# Mutating a minibinder against ribosomal protein uL10

The target is large ribosomal subunit protein uL10.

Target sequence: MDRAQKEKVVEELGQIFESSGVVVVAHYAGLTVAEMQDLRARAREAGGSVRVAKNRLAKIALEGKPCASMADLLTGMTVLTYSEDPVAAAKVAEGFAKDNKKFEILGGAMGENALDRAGVEAVSKMPSREELIAQIVSCIGAPASNIAGAIGAPASNIAGILSTIIEKAEAA

Starting binder sequence: SSLEMMEEMKQTFIIFLINQLPESSQDRAFRVILQGGGVEALEREFEEAGVEIDEEERMTMSMIRELDRLMAAA

The two are predicted to dock like this:
Amino acid sequence: MDRAQKEKVVEELGQIFESSGVVVVAHYAGLTVAEMQDLRARAREAGGSVRVAKNRLAKIALEGKPCASMADLLTGMTVLTYSEDPVAAAKVAEGFAKDNKKFEILGGAMGENALDRAGVEAVSKMPSREELIAQIVSCIGAPASNIAGAIGAPASNIAGILSTIIEKAEAA
Amino acid sequence: SSLEMMEEMKQTFIIFLINQLPESSQDRAFRVILQGGGVEALEREFEEAGVEIDEEERMTMSMIRELDRLMAAA
């Protein structure tokens, strides 16, 4: 890879680190090509992605990013599982690690928050945005057309809907 | 065993090489390897993608070739 190609990789990784709600770092040593392709497929299905990059380039891309503390995890043969959804990549990584013992999760980042191995597991147990929206829809009982509009709404509107549900539960 | 370890190392090196390709080339590269392709097939993928093979990629390809030789001799 020449200098121009390395600079493009750093730029791409920087965009990944800025746009991702969660990034999970793991060792992939010991995985087969078939197993890595399975990880890539699971991530794609969940709306996330997988990236193996040279640790030096990834460390450069992390400079000045919210998840900069993740640089300490980039040792050895590392793979990134990431998603804009704040939990989807963690769910993918945990599910894959359960099925593939050689896949060793090291930690990650959720926004500015560093995650250790236990933190990744905790995040993986949280409802995804899609699951949370589905739970709200079933609790509200609104007509499908009204819900379709709400599902497309910004995160602040979803927070308002959640506050309403919490208030109803507390009043009971 | 030594053979299991060498095969694991080979798999790790192949995964490393595929991920140096552009994302648009990676799905084809995975398919080629799963269909029985070797390091020569990966070299063709680098050439077709226009990705320069520098020292790290060249060393990785050499290590795969040496692992193949050692496993064949066992």

All structures and outcomes here are computed predictions rather than measurements, so real binding may differ.

## I53P

Q: What happens when proline replaces Ile53 in a binder loop?

A: I53P is predicted to bind more weakly than the starting design, which remains the incumbent, or best so far. Ile53 only grazes target Met1, yet the mutant cannot be placed on the target with confidence. So faint a contact explains little; isoleucine may instead help shape the loop.

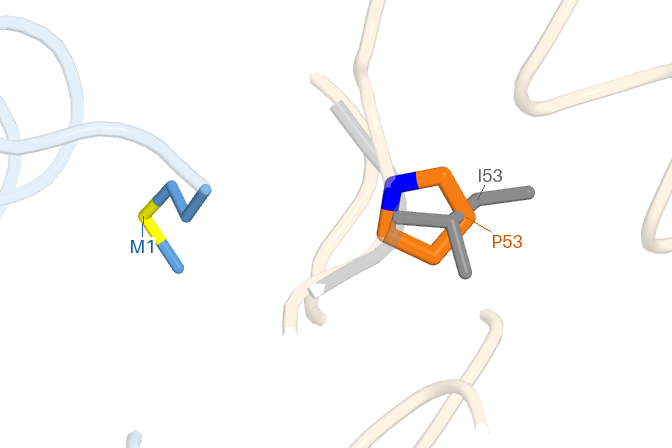
I53P near target Met1, with the old side chain gray, the new one orange and target residues blue. The close-ups each come from a single predicted structure, whose polar contacts are dashed; the discussion ignores those that don't recur across predictions.

## I53R

Q: How does arginine fare at the same loop position?

A: I53R is a far poorer predicted binder than the incumbent and is dropped. Again, no reliable pose emerges. Two very different replacements both do harm, suggesting that the binder's own structure relies on a hydrophobic side chain here.

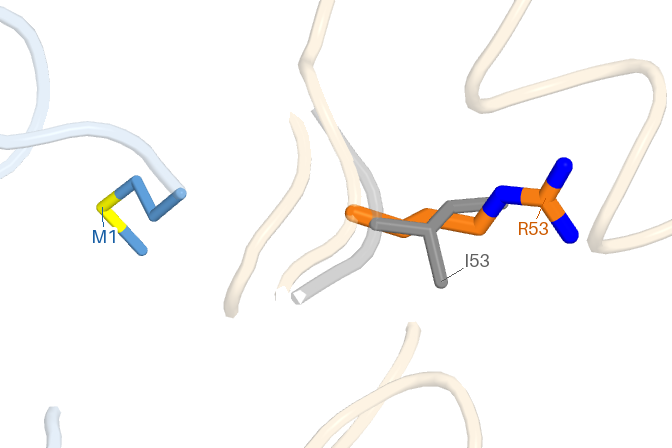
I53R, laid onto the earlier design's pose, beside target Met1.

## F16P

Q: What follows from putting proline in place of Phe16 in the binder's first helix?

A: By the score, F16P is far inferior, and the incumbent stands. Phe16 rests against target Lys54 and Met77, whereas the mutant's placement is uncertain. Proline removes the aromatic ring and lacks the backbone NH that a helix uses for hydrogen bonding, so both packing and helix shape probably suffer.

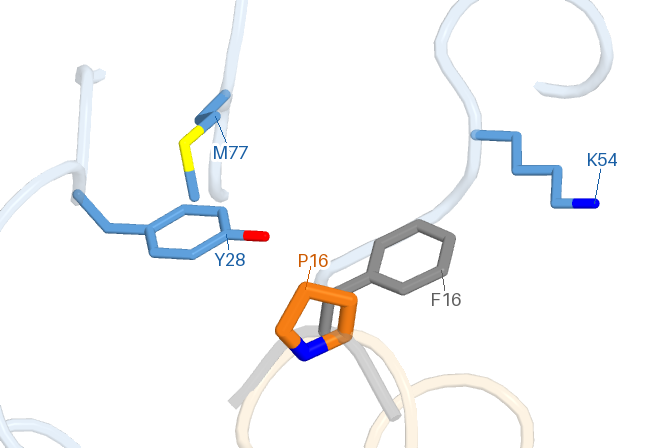
F16P with target Tyr28, Lys54 and Met77.

## D54H

Q: How does the design respond when the binder's loop residue Asp54 becomes histidine?

A: D54H is a poorer predicted binder and is not kept. Asp54 lies against target Met1, hydrogen bonds to its backbone and forms a salt bridge with target Lys6. With histidine there is no dependable pose to inspect, but losing a negative charge near the target's amino terminus is a plausible cause.

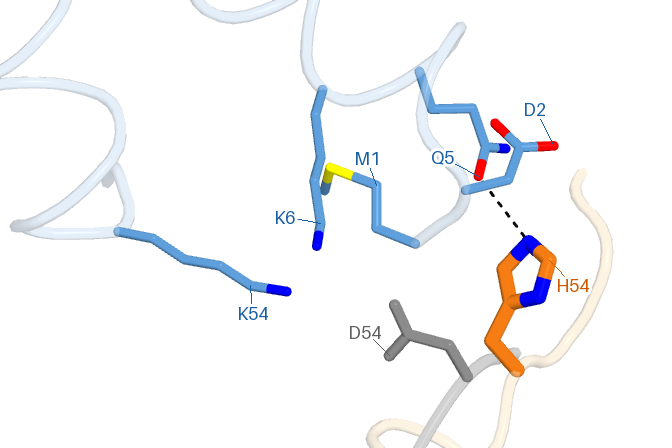
D54H with target Met1, Asp2, Gln5, Lys6 and Lys54.

## E57D

Q: What comes of shortening Glu57 to aspartate in the binder's fourth helix?

A: E57D is predicted to bind more tightly and becomes the incumbent. Either acid forms a salt bridge with target Lys54, but the surroundings shift. Binder Gln20 moves from target Met1 to Lys54, and binder Asp54 trades its packing on Met1 and its bridge to target Lys6 for a bridge to Lys54. The shorter acid may help these side chains gather around that lysine.

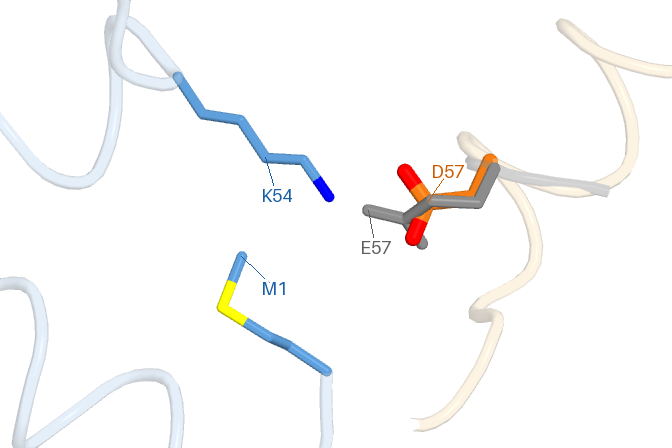
E57D with target Met1 and Lys54.

## F30L

Q: With E57D carried forward, what does leucine do in place of Phe30 in the binder's second helix?

A: F30L is predicted to bind far more weakly, so Phe30 stays. Its ring spans Val33, Met36, Gln37 and Arg40 along a target helix, and the mutant has no trustworthy pose. Leucine is also hydrophobic, but probably lacks the size and flat face needed to cover this surface.

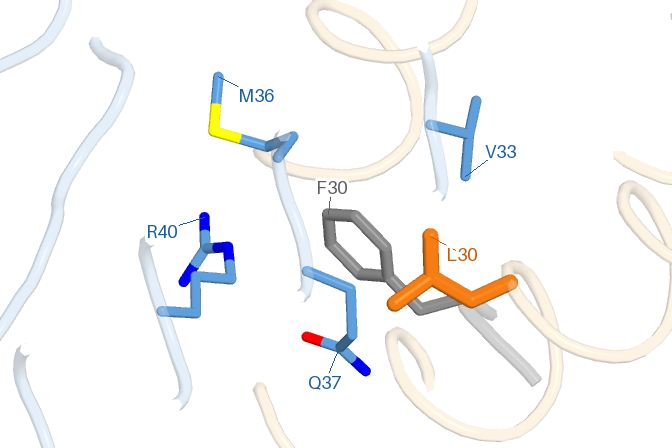
F30L with target Val33, Met36, Gln37 and Arg40.

## N19F

Q: What is the effect of exchanging polar Asn19 for phenylalanine in the binder's first helix?

A: N19F is a far better predicted binder and takes over as the incumbent. Asn19 touches target Val52 and hydrogen bonds to its backbone. Phe19 gives up that bond but reaches target Met36, Arg40, Val50 and Arg51 as well as Val52. Burying a ring among nonpolar side chains and arginine stems likely outweighs both the lost bond and a lost salt bridge between binder Glu56 and target Lys54.

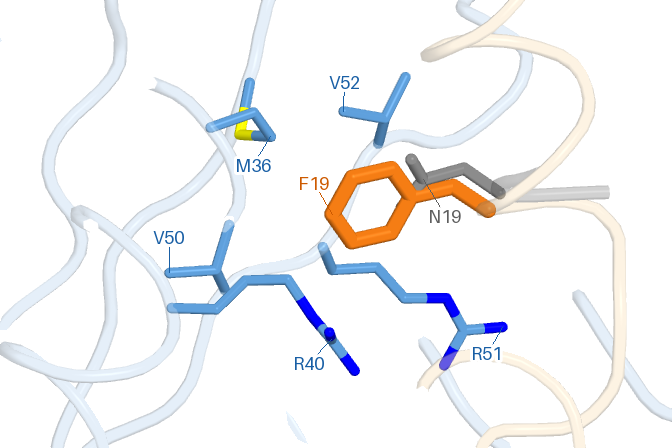
N19F with target Met36, Arg40, Val50, Arg51 and Val52.

## F19S

Q: The incumbent now carries E57D and N19F. What if its Phe19 becomes serine?

A: F19S is inferior by the score, and Phe19 is retained. Of the patch that the ring covers, serine reaches only target Val52. Binder Glu56 regains its salt bridge with target Lys54, apparently without making up the difference. Serine and asparagine both point to the value of a large nonpolar group here.

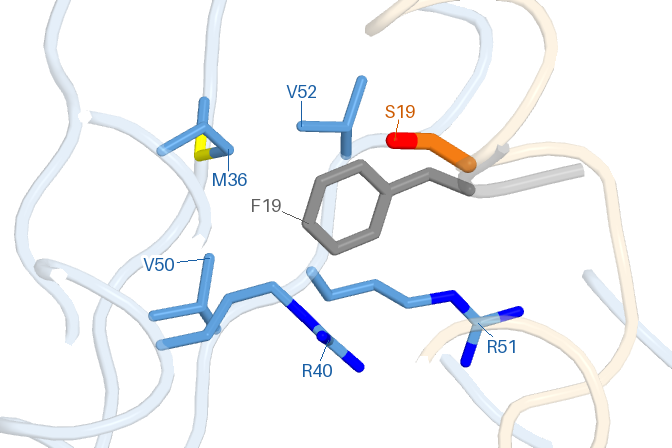
F19S with target Met36, Arg40, Val50, Arg51 and Val52.

## I18Y

Q: How does tyrosine fare in place of the neighboring binder residue, Ile18?

A: Predicted binding is far weaker with I18Y, and the incumbent holds. Ile18 just brushes target Val33, while Tyr18 leans on target Arg40 and hydrogen bonds to it. Elsewhere, binder Glu56 gains a salt bridge with target Arg56, and binder Thr12 loses contact with target Tyr28. These contacts do not readily explain so large a drop. Tyrosine may crowd Arg40, which already meets binder Phe19, Asp27 and Phe30.

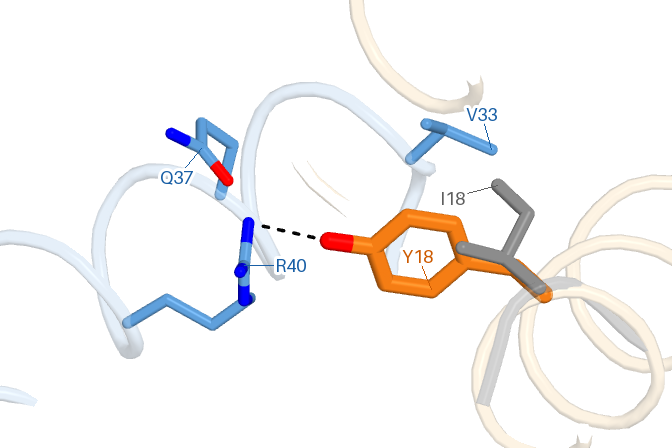
I18Y with target Val33, Gln37 and Arg40.

## Q11N

Q: What happens when Gln11, in the binder's first helix, shortens to asparagine?

A: Q11N is about level with the incumbent by the score and is not adopted. Both residues sit against target Thr32, but only glutamine hydrogen bonds to the backbone of target Val33. That bond therefore seems dispensable.

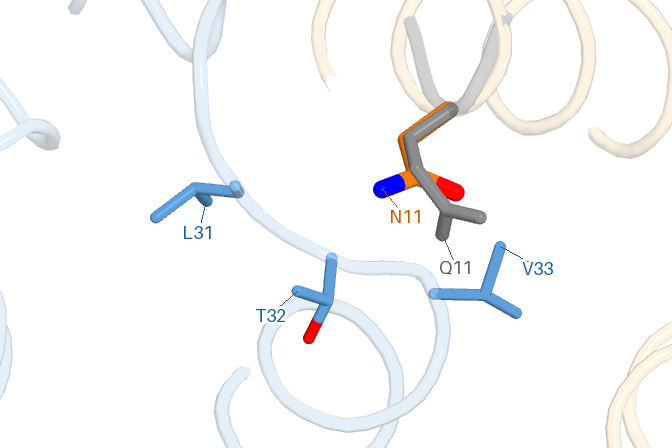
Q11N with target Leu31, Thr32 and Val33.

## Q11E

Q: What if binder Gln11 becomes glutamate instead?

A: Q11E is predicted to bind about as tightly, leaving the incumbent in place. Glutamate has nearly the shape of glutamine and keeps both the contact with target Thr32 and the hydrogen bond to the target's Val33 backbone. The site appears indifferent to the added charge.

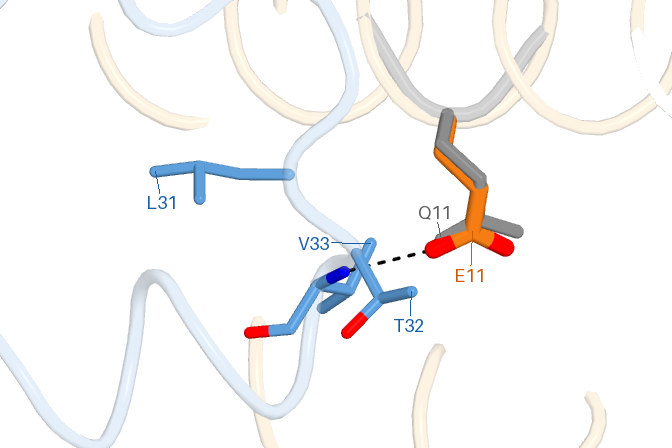
Q11E with target Leu31, Thr32 and Val33.

## L34I

Q: How does swapping Leu34 for its isomer isoleucine, in the binder's second helix, affect the design?

A: L34I is a comparable predicted binder and is not carried forward. Isoleucine keeps leucine's contacts with target Val33 and Ala34 and adds Gln37, while binder Glu56 gains a salt bridge with target Arg56. Either aliphatic shape seems adequate, and the added contacts bring no evident benefit.

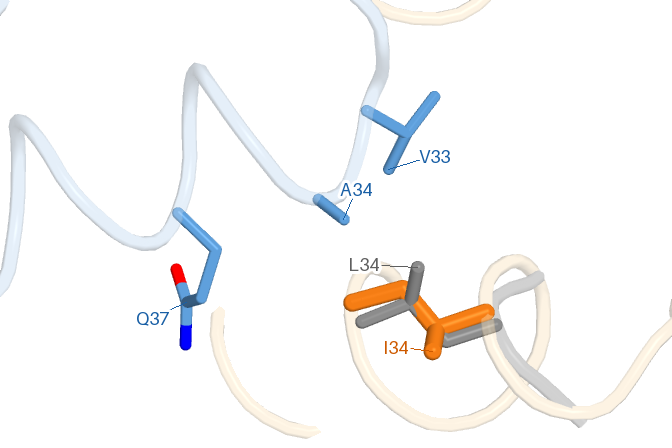
L34I with target Val33, Ala34 and Gln37.

## D57Q

Q: What results from replacing binder Asp57 with neutral glutamine?

A: D57Q is predicted to bind more weakly, so Asp57 stays. Its salt bridge with target Lys54 disappears, and glutamine finds no lasting partner. Binder Gln20 and Glu56 stop packing against that lysine, and binder Thr12 leaves target Tyr28. In exchange, Glu56 forms a salt bridge with Lys54, and binder Asp54 hydrogen bonds to the backbone of target Met1. Position 57 seems to favor a negative charge, best carried on a short side chain.

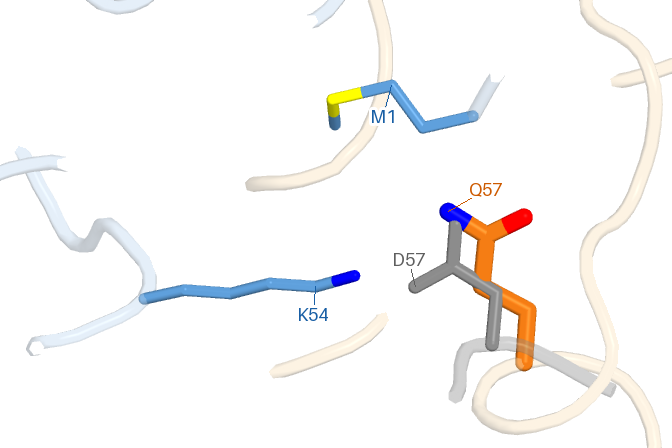
D57Q with target Met1 and Lys54.

## Q11T

Q: How does threonine fare in place of binder Gln11?

A: Q11T makes a poorer predicted binder and is set aside. Threonine still touches target Thr32 but loses the backbone hydrogen bond to target Val33. Binder Ile14 also parts from Val33, while binder Glu56 gains a salt bridge with target Lys54. Since asparagine loses the same hydrogen bond harmlessly, a likelier cause is threonine's branching next to the backbone, which suits helices poorly and may shift Ile14.

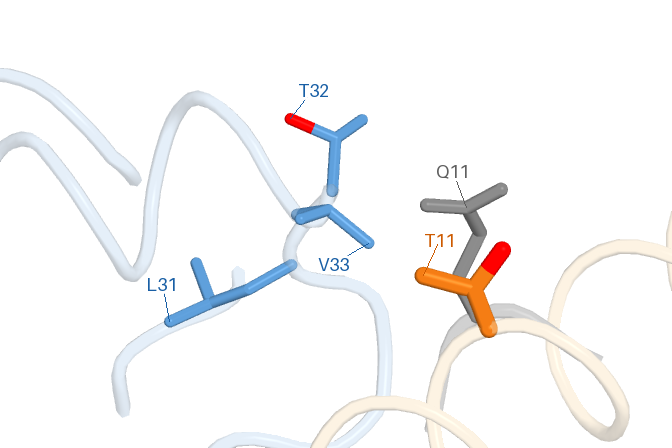
Q11T with target Leu31, Thr32 and Val33.

## Q26E

Q: What does turning Gln26 into glutamate do in the binder's second helix?

A: Predicted binding is essentially unchanged by Q26E, and the incumbent remains. Gln26 hardly reaches target Arg40, whereas Glu26 forms a salt bridge with it. That arginine already pairs with binder Asp27, so a second acid may have little to add.

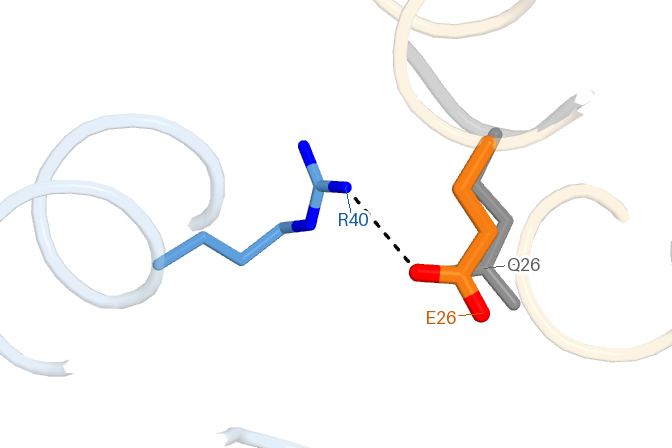
Q26E with target Arg40.

## T12N

Q: What follows when asparagine replaces Thr12 in the binder's first helix?

A: By the score, T12N roughly ties with the incumbent, which keeps Thr12. Asparagine preserves threonine's contacts with target Tyr28 and Met77, adds Ala29, and hydrogen bonds to the target backbone at Gly30 and Leu31. However, binder Phe16 loses its contact with Met77. That loss, or the cost of stripping water from an amide, may cancel the gains.

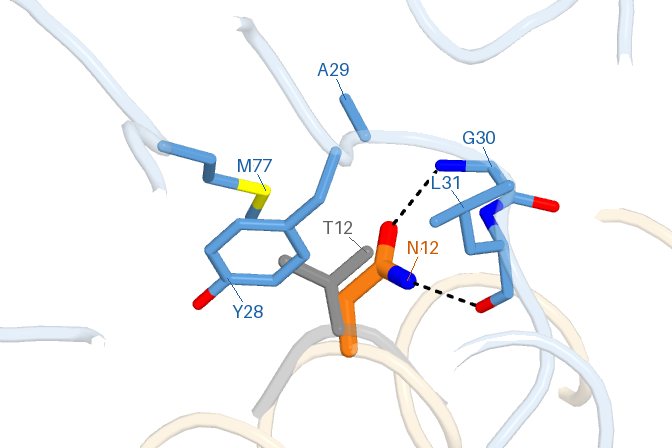
T12N with target Tyr28, Ala29, Gly30, Leu31 and Met77.

## E56D

Q: What comes of shortening Glu56 to aspartate in the binder's fourth helix?

A: E56D is expected to bind about as well as the incumbent and is not kept. Glu56 lies along target Lys54, which the shorter Asp56 only skims. This packing probably matters little while binder Asp54 and Asp57 pair with the lysine.

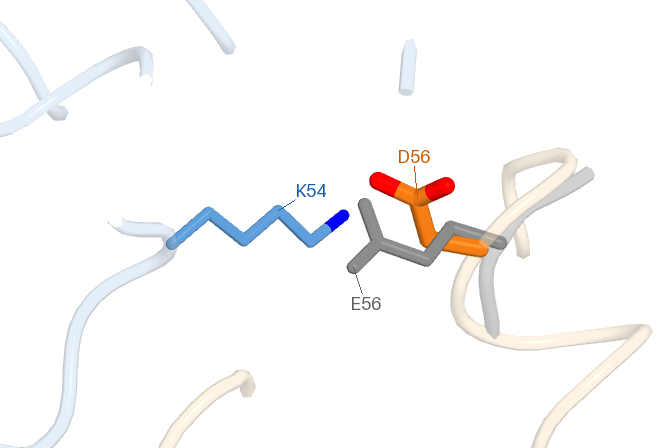
E56D with target Lys54.

## The overall best design

The best design carries E57D and N19F. It is predicted to bind far more tightly than the starting design, and its interface is modelled with confidence.

Final binder sequence: SSLEMMEEMKQTFIIFLIFQLPESSQDRAFRVILQGGGVEALEREFEEAGVEIDEEDRMTMSMIRELDRLMAAA

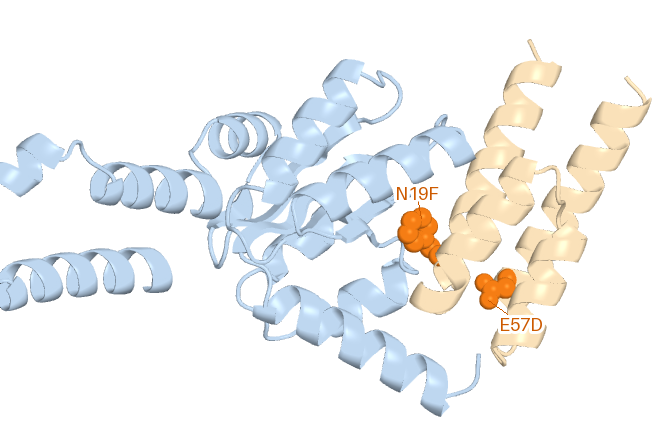
The whole final complex, with the target pale blue, the binder pale orange and the side chains changed by N19F and E57D as orange spheres.

## What this target wants from a binder

The predictions favor large aromatic side chains at binder positions 19 and 30. Phe30 covers the target helix from Val33 to Arg40, and Phe19 spans from that helix to target Val50, Arg51 and Val52. Binder Phe16 adds packing against target Lys54 and Met77, although proline, its only tested replacement, cannot separate the ring's role from the helix's. Binder Ile14, Ile15, Ile33 and Leu34 surround target Val33; of these, only position 34 is tested, and it accepts isoleucine too.

The predictions also favor short acids at binder positions 54 and 57, where both pair with target Lys54. Salt bridges from binder Asp27 to target Arg40 and Arg44, and from binder Glu8 to target Lys102, are present but untested. Binder positions 11, 12, 26 and 56 tolerate some polar exchanges, and extra hydrogen bonds or salt bridges at 12 and 26 bring no clear predicted gain.

In the binder, the predictions argue against smaller side chains at 19 and 30, proline at 16, tyrosine at 18, threonine at 11, proline or arginine in place of Ile53, and loss of the negative charge at 54 or 57.